Client: How does a nanobody grip a helical surface where acidic side chains lie among aromatic ones? My target is a sulfurtransferase.

Target sequence: MAIEANGKTFETDEEGYLVNLSEWEPAVAEVMAKEDDLELTDEHWDIINFLREYYEEYQIAPAVRVLTKAVGKKLGKEKGNSKYLYALFPYGPGKQACRFAGLPKPTGCI

Starting nanobody: QVQLVESGGGLVQVGGSLRLSCVVSGSIASLYSIGWYRQAPGKRREMVADIKILDKTEYAGSVKGRFTISRDNAKKTSYLQMNNVKPEDTGVYYCRLYNYRDYWGQGTQVTVSS

Backbone model:
């Protein structure tokens, strides 16, 4: 499987996750979102940026519950909840957001 | 649309202190890494200090223990506290913001005099 972005080809697995995580660049997230009929906003990028730094630090994709708590701490209770996150990522704030962020599939909410 | 404006540069005596500020304006994600870089005359731009989304800080070895990076997220402002400055600290100091795009300020001159 593959995605085309910025004149480059990025290999993906059968579920649409990047195979080579180190090759990720922001254009990959925008192409993946467009394929899901989403336009990435600053609010989406808050989640994607958090996920990428979390993975850089801990080498694991956070489960949705971990993400939700962290968003609440950083951005406040009105954003640290399931309703807010599913509005941004309708196909799953763990799965969809980690896929856009170029992370492996999260382990907690397959 | 995103602008980074540095301030607080100027002349400072060896051993003195300065506080630089970087104000972020425009439409941008609320979570980002922000840092300070500097360029001395005839040298390449180098990292000085950085503060990550998860609040981890990093410093160049040459400034560790003398400089402190901080930020006020409510004011969208980053600070670089420069203490015990040395002649080698002379240069143009740039604020950098990184998330999914890379933004730079115009720079503020710091000159350390004896």
């Amino acid at each position: 499987m593959a995605i085309e972005a910025n004149g480059k080809t990025f290999e993906t697995d059968e579920e649409g996750y990047l195979v080579n995580l180190s090759e990720w660049e922001p254009a990959v997230a925008e192409v993946m979102a467009k394929e899901d009929d989403l336009e990435l906003t600053d609010e989406h990028w808050d989640i994607i940026n958090f996920l990428r730094e979390y993975y850089e630090e801990y080498q694991i994709a956070p489960a949705v519950r971990v993400l939700t708590k962290a968003v609440g701490k950083k951005l406040g209770k009105e954003k640290g909840n399931s309703k807010y996150l599913y509005a941004l990522f309708p196909y799953g704030p763990g799965k969809q957001a980690c896929r856009f962020a170029g992370l492996p599939k999260p382990t907690g909410c397959i | 649309q995103v602008q980074l404006v540095e301030s607080g540069g100027g002349l400072v005596q060896v051993g003195g202190s300065l506080r630089l500020s970087c104000v972020v304006s425009g439409s941008i994600a609320s979570l980002y890494s922000i840092g300070w870089y500097r360029q001395a005359p005839g040298k390449r731009r180098e990292m000085v200090a950085d503060i990550k989304i998860l609040d981890k800080t990093e410093y160049a070895g040459s400034v560790k223990g003398r400089f402190t990076i901080s930020r006020d997220n409510a004011k969208k402002t980053s600070y670089l506290q420069m203490n015990n400055v040395k002649p080698e600290d002379t240069g143009v100091y740039y604020c950098r913001l990184y998330n999914y795009r890379d933004y730079w300020g115009q720079g503020t001159q710091v000159t350390v005099s004896s």

Consultant: Carboxylates need polar partners when they leave water, while rings favor nonpolar cover. Initially, the binder's CDR1 meets target Asp42 and Asp46, CDR2 meets Phe50 and Glu53, and CDR3 meets Pro26 and Trp45. Numbering is sequential along each chain, not an antibody scheme. All structures and binding effects here are computed estimates, untested by experiment.

Client: Comparing each mutant with the best design so far, what does Leu31Trp in CDR1 do?

Consultant: It is predicted to destabilize the complex. Leucine rests against target Asp46 and Leu75. Tryptophan reaches Phe50, Ala70, Val71 and Lys74, but backbone hydrogen bonds to Asn49 and Asp42 disappear, suggesting that its bulk displaces the loop.

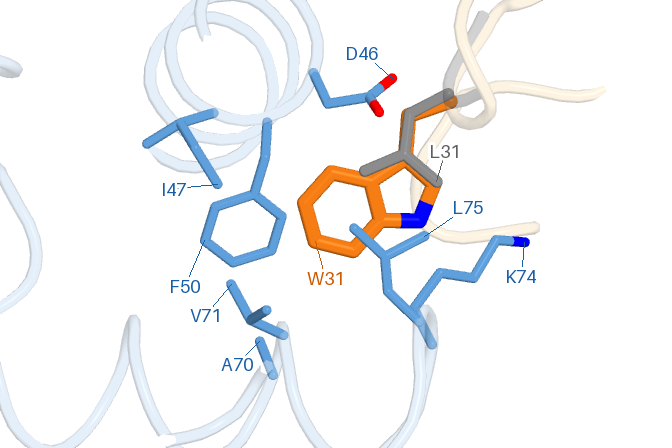
Leu31Trp near target Asp46, Phe50 and Leu75, with the old side chain gray, the new one orange and target residues blue. Here and below, any dashes link polar atoms that lie close in one sampled model; the text counts only contacts that most of the models share.

Client: What about Ser30Val with Ile53Thr?

Consultant: The pair is predicted to destabilize the complex greatly. Binder Ser30 had a backbone bond to target Asp46, and Ile53 in CDR2 covered Asn49, Phe50 and Glu53. No reliable binding arrangement emerges, though threonine would plausibly offer less nonpolar cover.

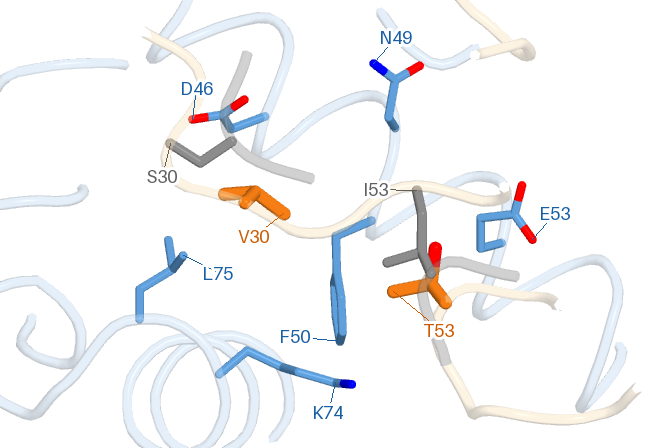
Ser30Val and Ile53Thr near target Asp46, Phe50 and Glu53.

Client: And Ala29Ile with Leu31Ile?

Consultant: These are predicted to destabilize it severely, leaving the binder's position uncertain. Both original residues touch target Asp46, and branching close to the backbone may crowd CDR1 there.

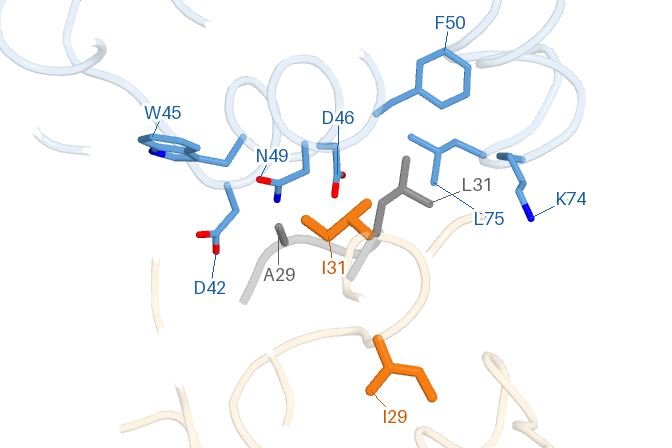
Ala29Ile and Leu31Ile overlaid on the earlier design's pose, near target Trp45, Asp46 and Leu75.

Client: How does Asn99Tyr in CDR3 fare?

Consultant: Predicted stability is essentially unchanged. Tyrosine leans on target Asn49, which asparagine only grazed, but CDR1 loses contacts with Asp42 and Trp45, perhaps cancelling the gain.

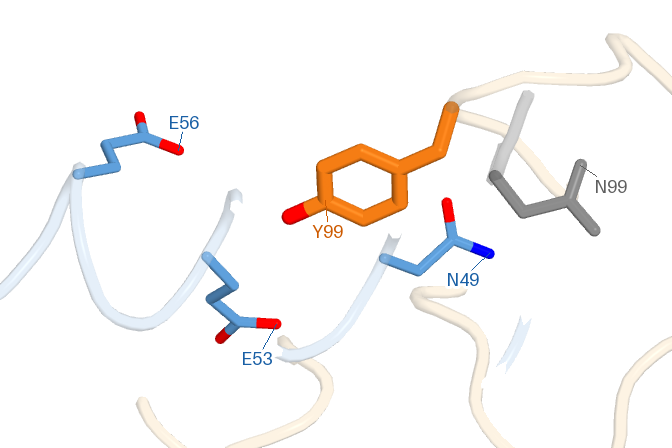
Asn99Tyr near target Asn49 and Glu53.

Client: What about Leu31Tyr?

Consultant: It is predicted to destabilize the complex sharply, with no dependable placement. As with tryptophan, a ring may fit poorly where leucine meets target Asp46 and Leu75.

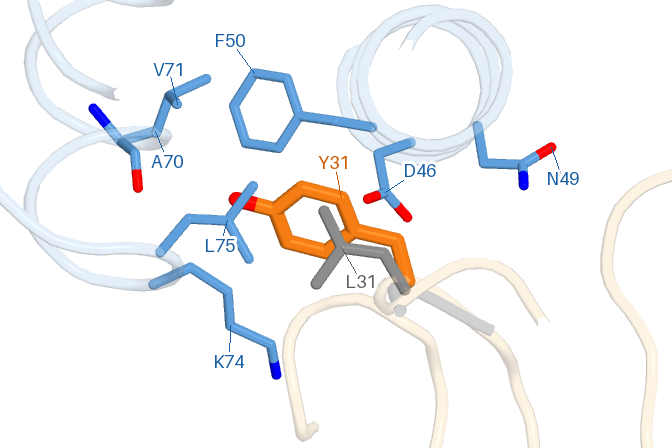
Leu31Tyr near target Asp46, Phe50 and Leu75.

Client: And Ser33Leu in CDR1?

Consultant: This is predicted to destabilize it greatly. Serine sits just within reach of target Glu53. The mutant has no trustworthy pose, but a greasy side chain is probably a poor neighbor for that carboxylate.

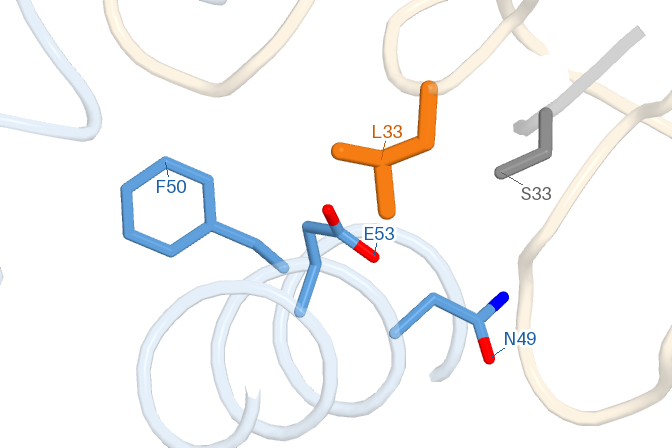
Ser33Leu near target Asn49, Phe50 and Glu53.

Client: What does Ala29Phe do?

Consultant: It is predicted to destabilize the complex severely. Alanine tucks against target Trp45 and Asp46, where a phenyl ring may lack room, although the model is too uncertain to show a clash.

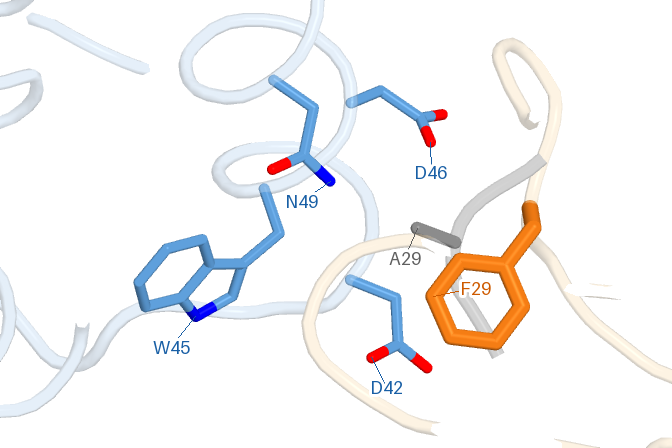
Ala29Phe near target Trp45 and Asp46.

Client: And Tyr100Glu in CDR3?

Consultant: The prediction is about level. Tyrosine contacts target Pro26 and Trp45 and hydrogen-bonds to Asp42. Glutamate keeps only Trp45 but bonds to Asn49, which binder Asn99 now also touches, apparently an even trade.

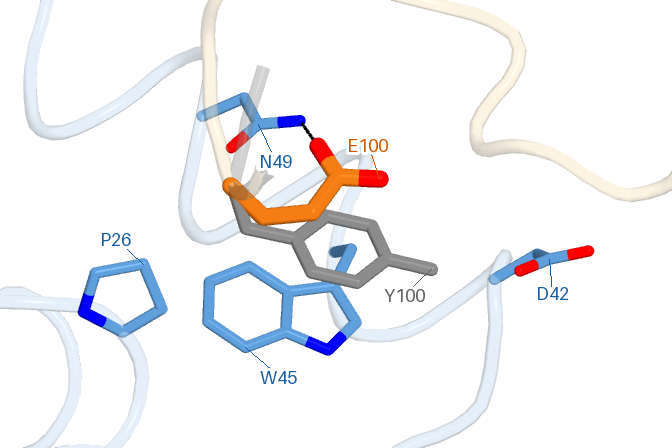
Tyr100Glu near target Pro26, Asp42, Trp45 and Asn49.

Client: What about Ser30Asn with Ile53Thr?

Consultant: Together they are predicted to destabilize the complex greatly, with no credible pose at target Asp46 or Phe50. Ile53Thr is the common suspect in both pairs containing it, but is never seen alone.

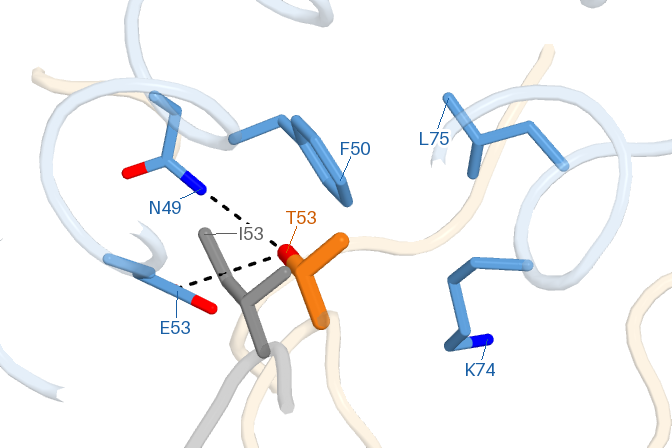
Ile53Thr near target Asn49, Phe50 and Glu53.

Client: And Ser30Gly with Tyr100Phe?

Consultant: This mutant is predicted to destabilize the complex. Glycine keeps the backbone bond to target Asp46, and phenylalanine still covers Pro26 and Trp45. However, the hydroxyl's bond to Asp42 goes, as do CDR1's bonds to that residue. Either substitution could be responsible.

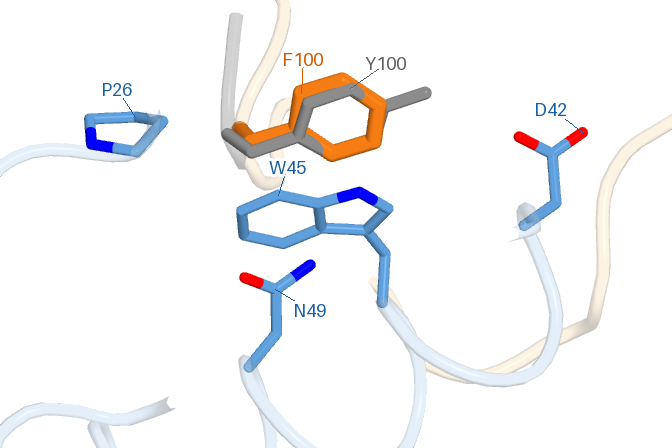
Tyr100Phe near target Pro26, Asp42 and Trp45.

Client: How about Tyr100His?

Consultant: It is predicted to stabilize the complex, and is carried forward. Histidine retains target Pro26 and Trp45 while moving its hydrogen bond from Asp42 to Asn49. Binder Asn99 gains contact with Asn49, though Leu31 loses its backbone bond there. The imidazole seems to combine ring packing with the polar link glutamate made.

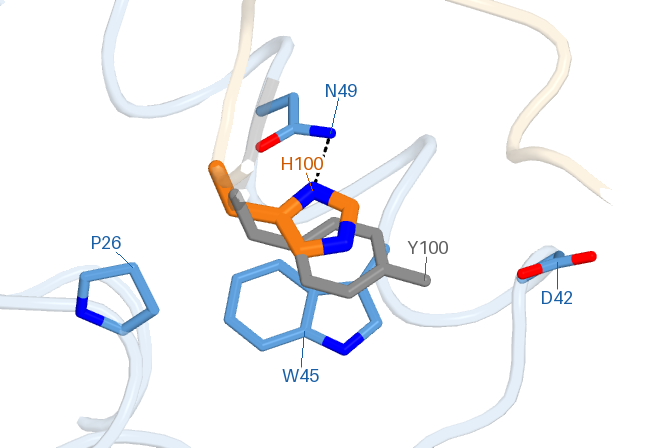
Tyr100His near target Pro26, Asp42, Trp45 and Asn49.

Client: On that background, what does Ser27Arg in CDR1 do?

Consultant: It is predicted to stabilize the complex further, so it stays. Serine hydrogen-bonded to target Asp42, whereas arginine only brushes it. The contacts don't explain the gain, though attraction to the acidic surface might.

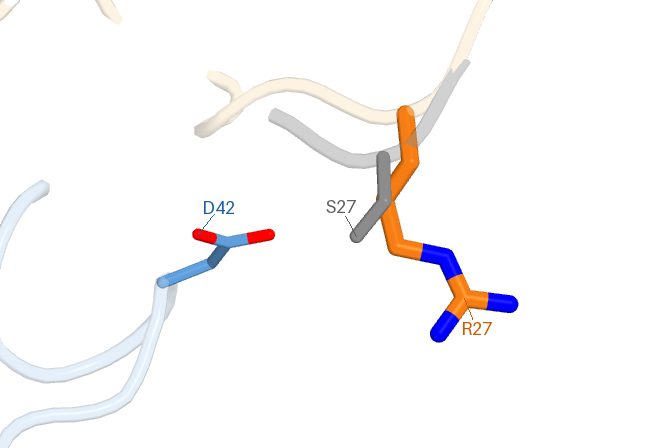
Ser27Arg near target Asp42.

Client: And Ser30Thr with Ser33Asn?

Consultant: They are predicted to stabilize the complex greatly, and both are kept. Threonine preserves the backbone bond to target Asp46 and adds contact with Leu75, plausibly through its methyl group. Asparagine maintains the hydrogen bond serine makes to Glu53 in this background and also lies against it.

Elsewhere, binder Arg27 forms a salt bridge with target Glu43, Leu31 regains its bond to Asn49, and binder Arg71 no longer sits near the like charge of Lys74. CDR2 gives up some contact with Glu53. Neither substitution can be credited alone.

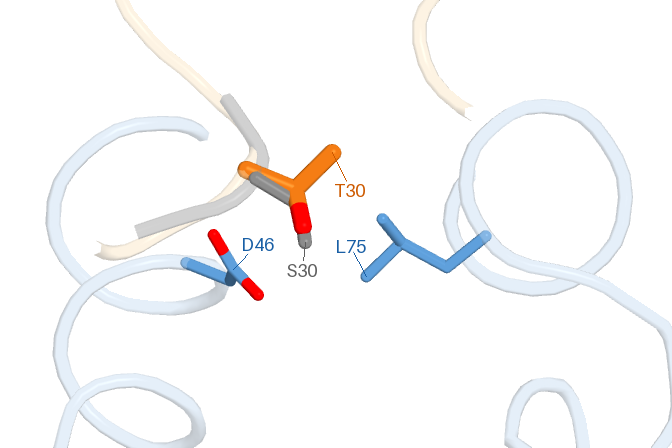
Ser30Thr near target Asp46 and Leu75.

Client: What about Ile53Arg with Leu54Trp in CDR2?

Consultant: That pair is predicted to destabilize the complex severely, and no convincing pose remains. Both original side chains cover target Phe50, with leucine also reaching Tyr54 and Glu57. Added charge or bulk may spoil that fit.

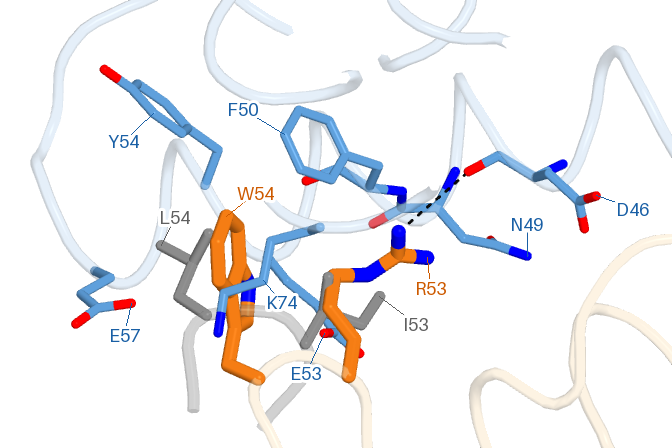
Ile53Arg and Leu54Trp near target Phe50, Glu53 and Tyr54.

Client: And Asn33Leu?

Consultant: It is predicted to destabilize the complex greatly. Asparagine's bond to target Glu53 vanishes, leucine finds no lasting partner, and binder Leu54 leaves Tyr54 and Glu57. New CDR2 contacts with Glu53 apparently cannot compensate. Like Ser33Leu, this argues for a polar side chain here.

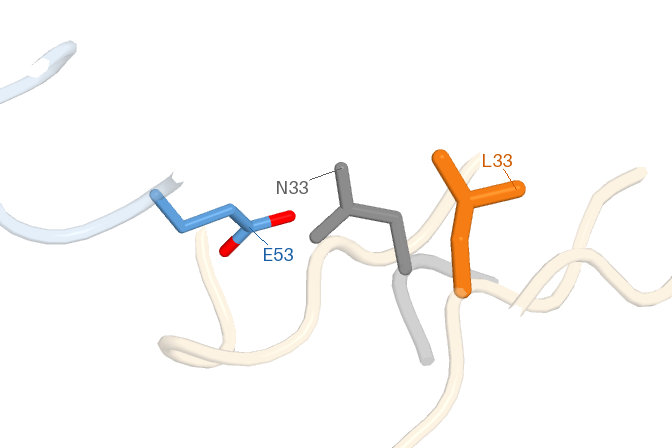
Asn33Leu near target Glu53.

Client: How does Leu54Trp with His100Gly fare?

Consultant: It is predicted to destabilize the complex heavily, without a reliable pose. Glycine removes the ring that met target Pro26 and Trp45, while tryptophan may crowd Phe50 and Tyr54. Their effects cannot be separated.

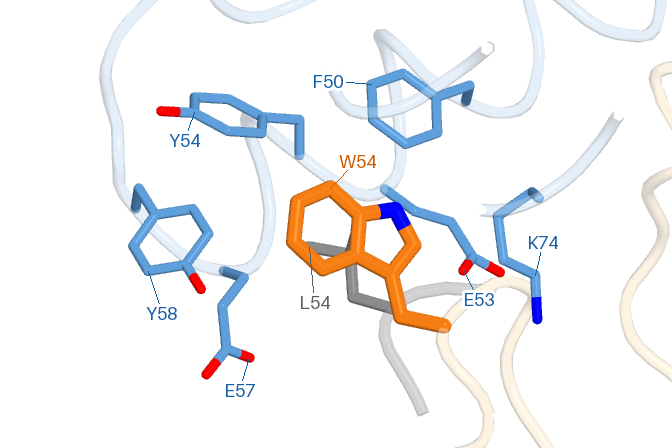
Leu54Trp near target Phe50, Tyr54 and Glu57.

Client: And Lys56Phe in CDR2 with Asn99Lys?

Consultant: These are predicted to destabilize it greatly. Phenylalanine touches target Glu57 but cannot keep lysine's salt bridge. Binder Lys99 gains a bridge to Asp46 and contacts with Asp42 and Trp45, yet abandons asparagine's bond to Glu53. Binder Asn33 also loses Glu53, and Thr30 loses Leu75, so the new contacts may come at the expense of established ones.

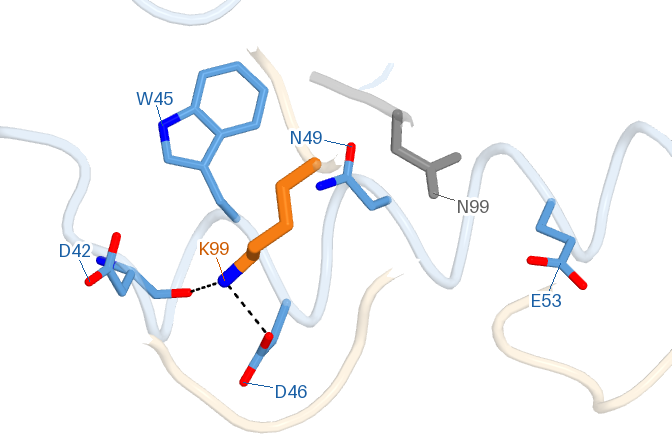
Asn99Lys near target Asp42, Trp45, Asp46 and Glu53.

Client: What about Leu54Asn with His100Gln?

Consultant: The combination is predicted to destabilize the complex severely, leaving the docking unresolved. Asparagine would offer target Phe50 and Tyr54 less nonpolar surface, and glutamine has no ring for Pro26 and Trp45. Since glutamate was tolerated at position 100 earlier, Leu54Asn is a tentative suspect.

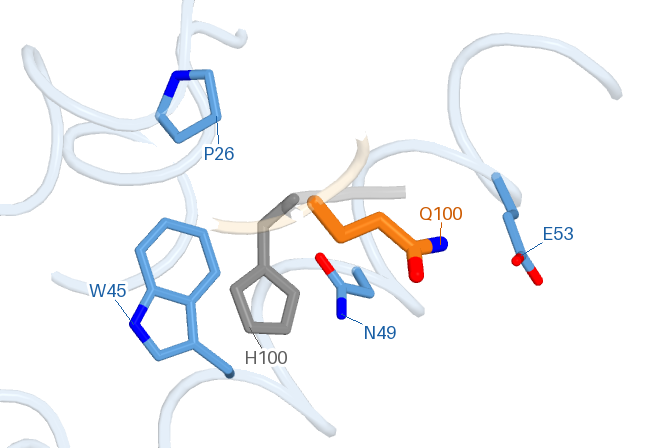
His100Gln near target Pro26, Trp45 and Asn49.

Client: And Ala29Ser with His100Tyr?

Consultant: They are predicted to destabilize the complex greatly. Serine extends alanine's contact with target Asp42 to Trp45 and Asp46, and bonds to Asn49. Tyrosine keeps Pro26 and Trp45 but lacks histidine's bond to Asn49. The binder's Arg27 bridge to Glu43 and Asn99 bond to Glu53 also disappear. Reversing Tyr100His probably contributes, though serine may too.

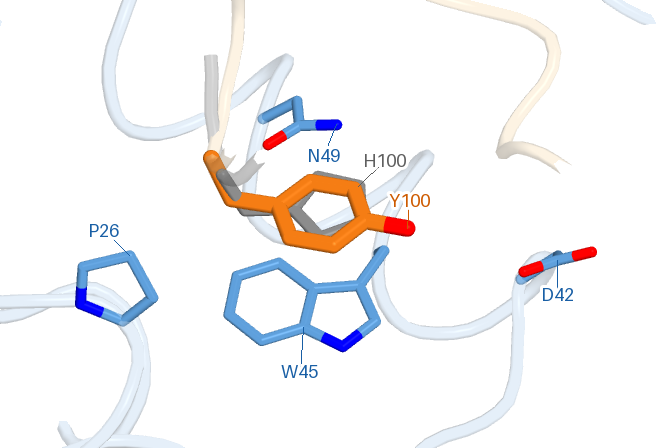
His100Tyr near target Pro26, Trp45 and Asn49.

Client: Which design is best overall?

Consultant: The one carrying Ser27Arg, Ser30Thr, Ser33Asn and Tyr100His. Together they are predicted to stabilize the complex greatly relative to the start, and its interface is modeled with confidence.

Final sequence: QVQLVESGGGLVQVGGSLRLSCVVSGRIATLYNIGWYRQAPGKRREMVADIKILDKTEYAGSVKGRFTISRDNAKKTSYLQMNNVKPEDTGVYYCRLYNHRDYWGQGTQVTVSS

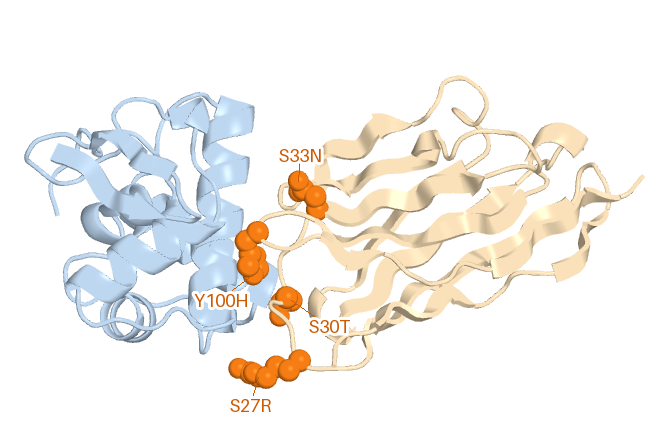
The final complex, with the target pale blue, the binder pale orange and side chains differing from the start as orange spheres.

Client: What does this target want from a binder?

Consultant: The predictions favor polar partners for its acids and moderately sized nonpolar side chains between them. In CDR1, that means Arg27 pairing with target Asp42 and Glu43, a small Ala29, Thr30 and Leu31 bonding to Asp46 through their backbone while covering Leu75, and Asn33 meeting Glu53.

In CDR2, they favor keeping Ile53 and Leu54 over target Phe50, with Asp55 and Lys56 pairing with target Lys74 and Glu57, although none of these is changed in isolation. In CDR3, Asn99 bonds to Glu53, and His100 supplies both a ring for Pro26 and Trp45 and a hydrogen bond to Asn49.

They disfavor aromatic bulk at binder positions 29 and 31, leucine at 33, and new contacts that cost CDR1 its existing hydrogen bonds.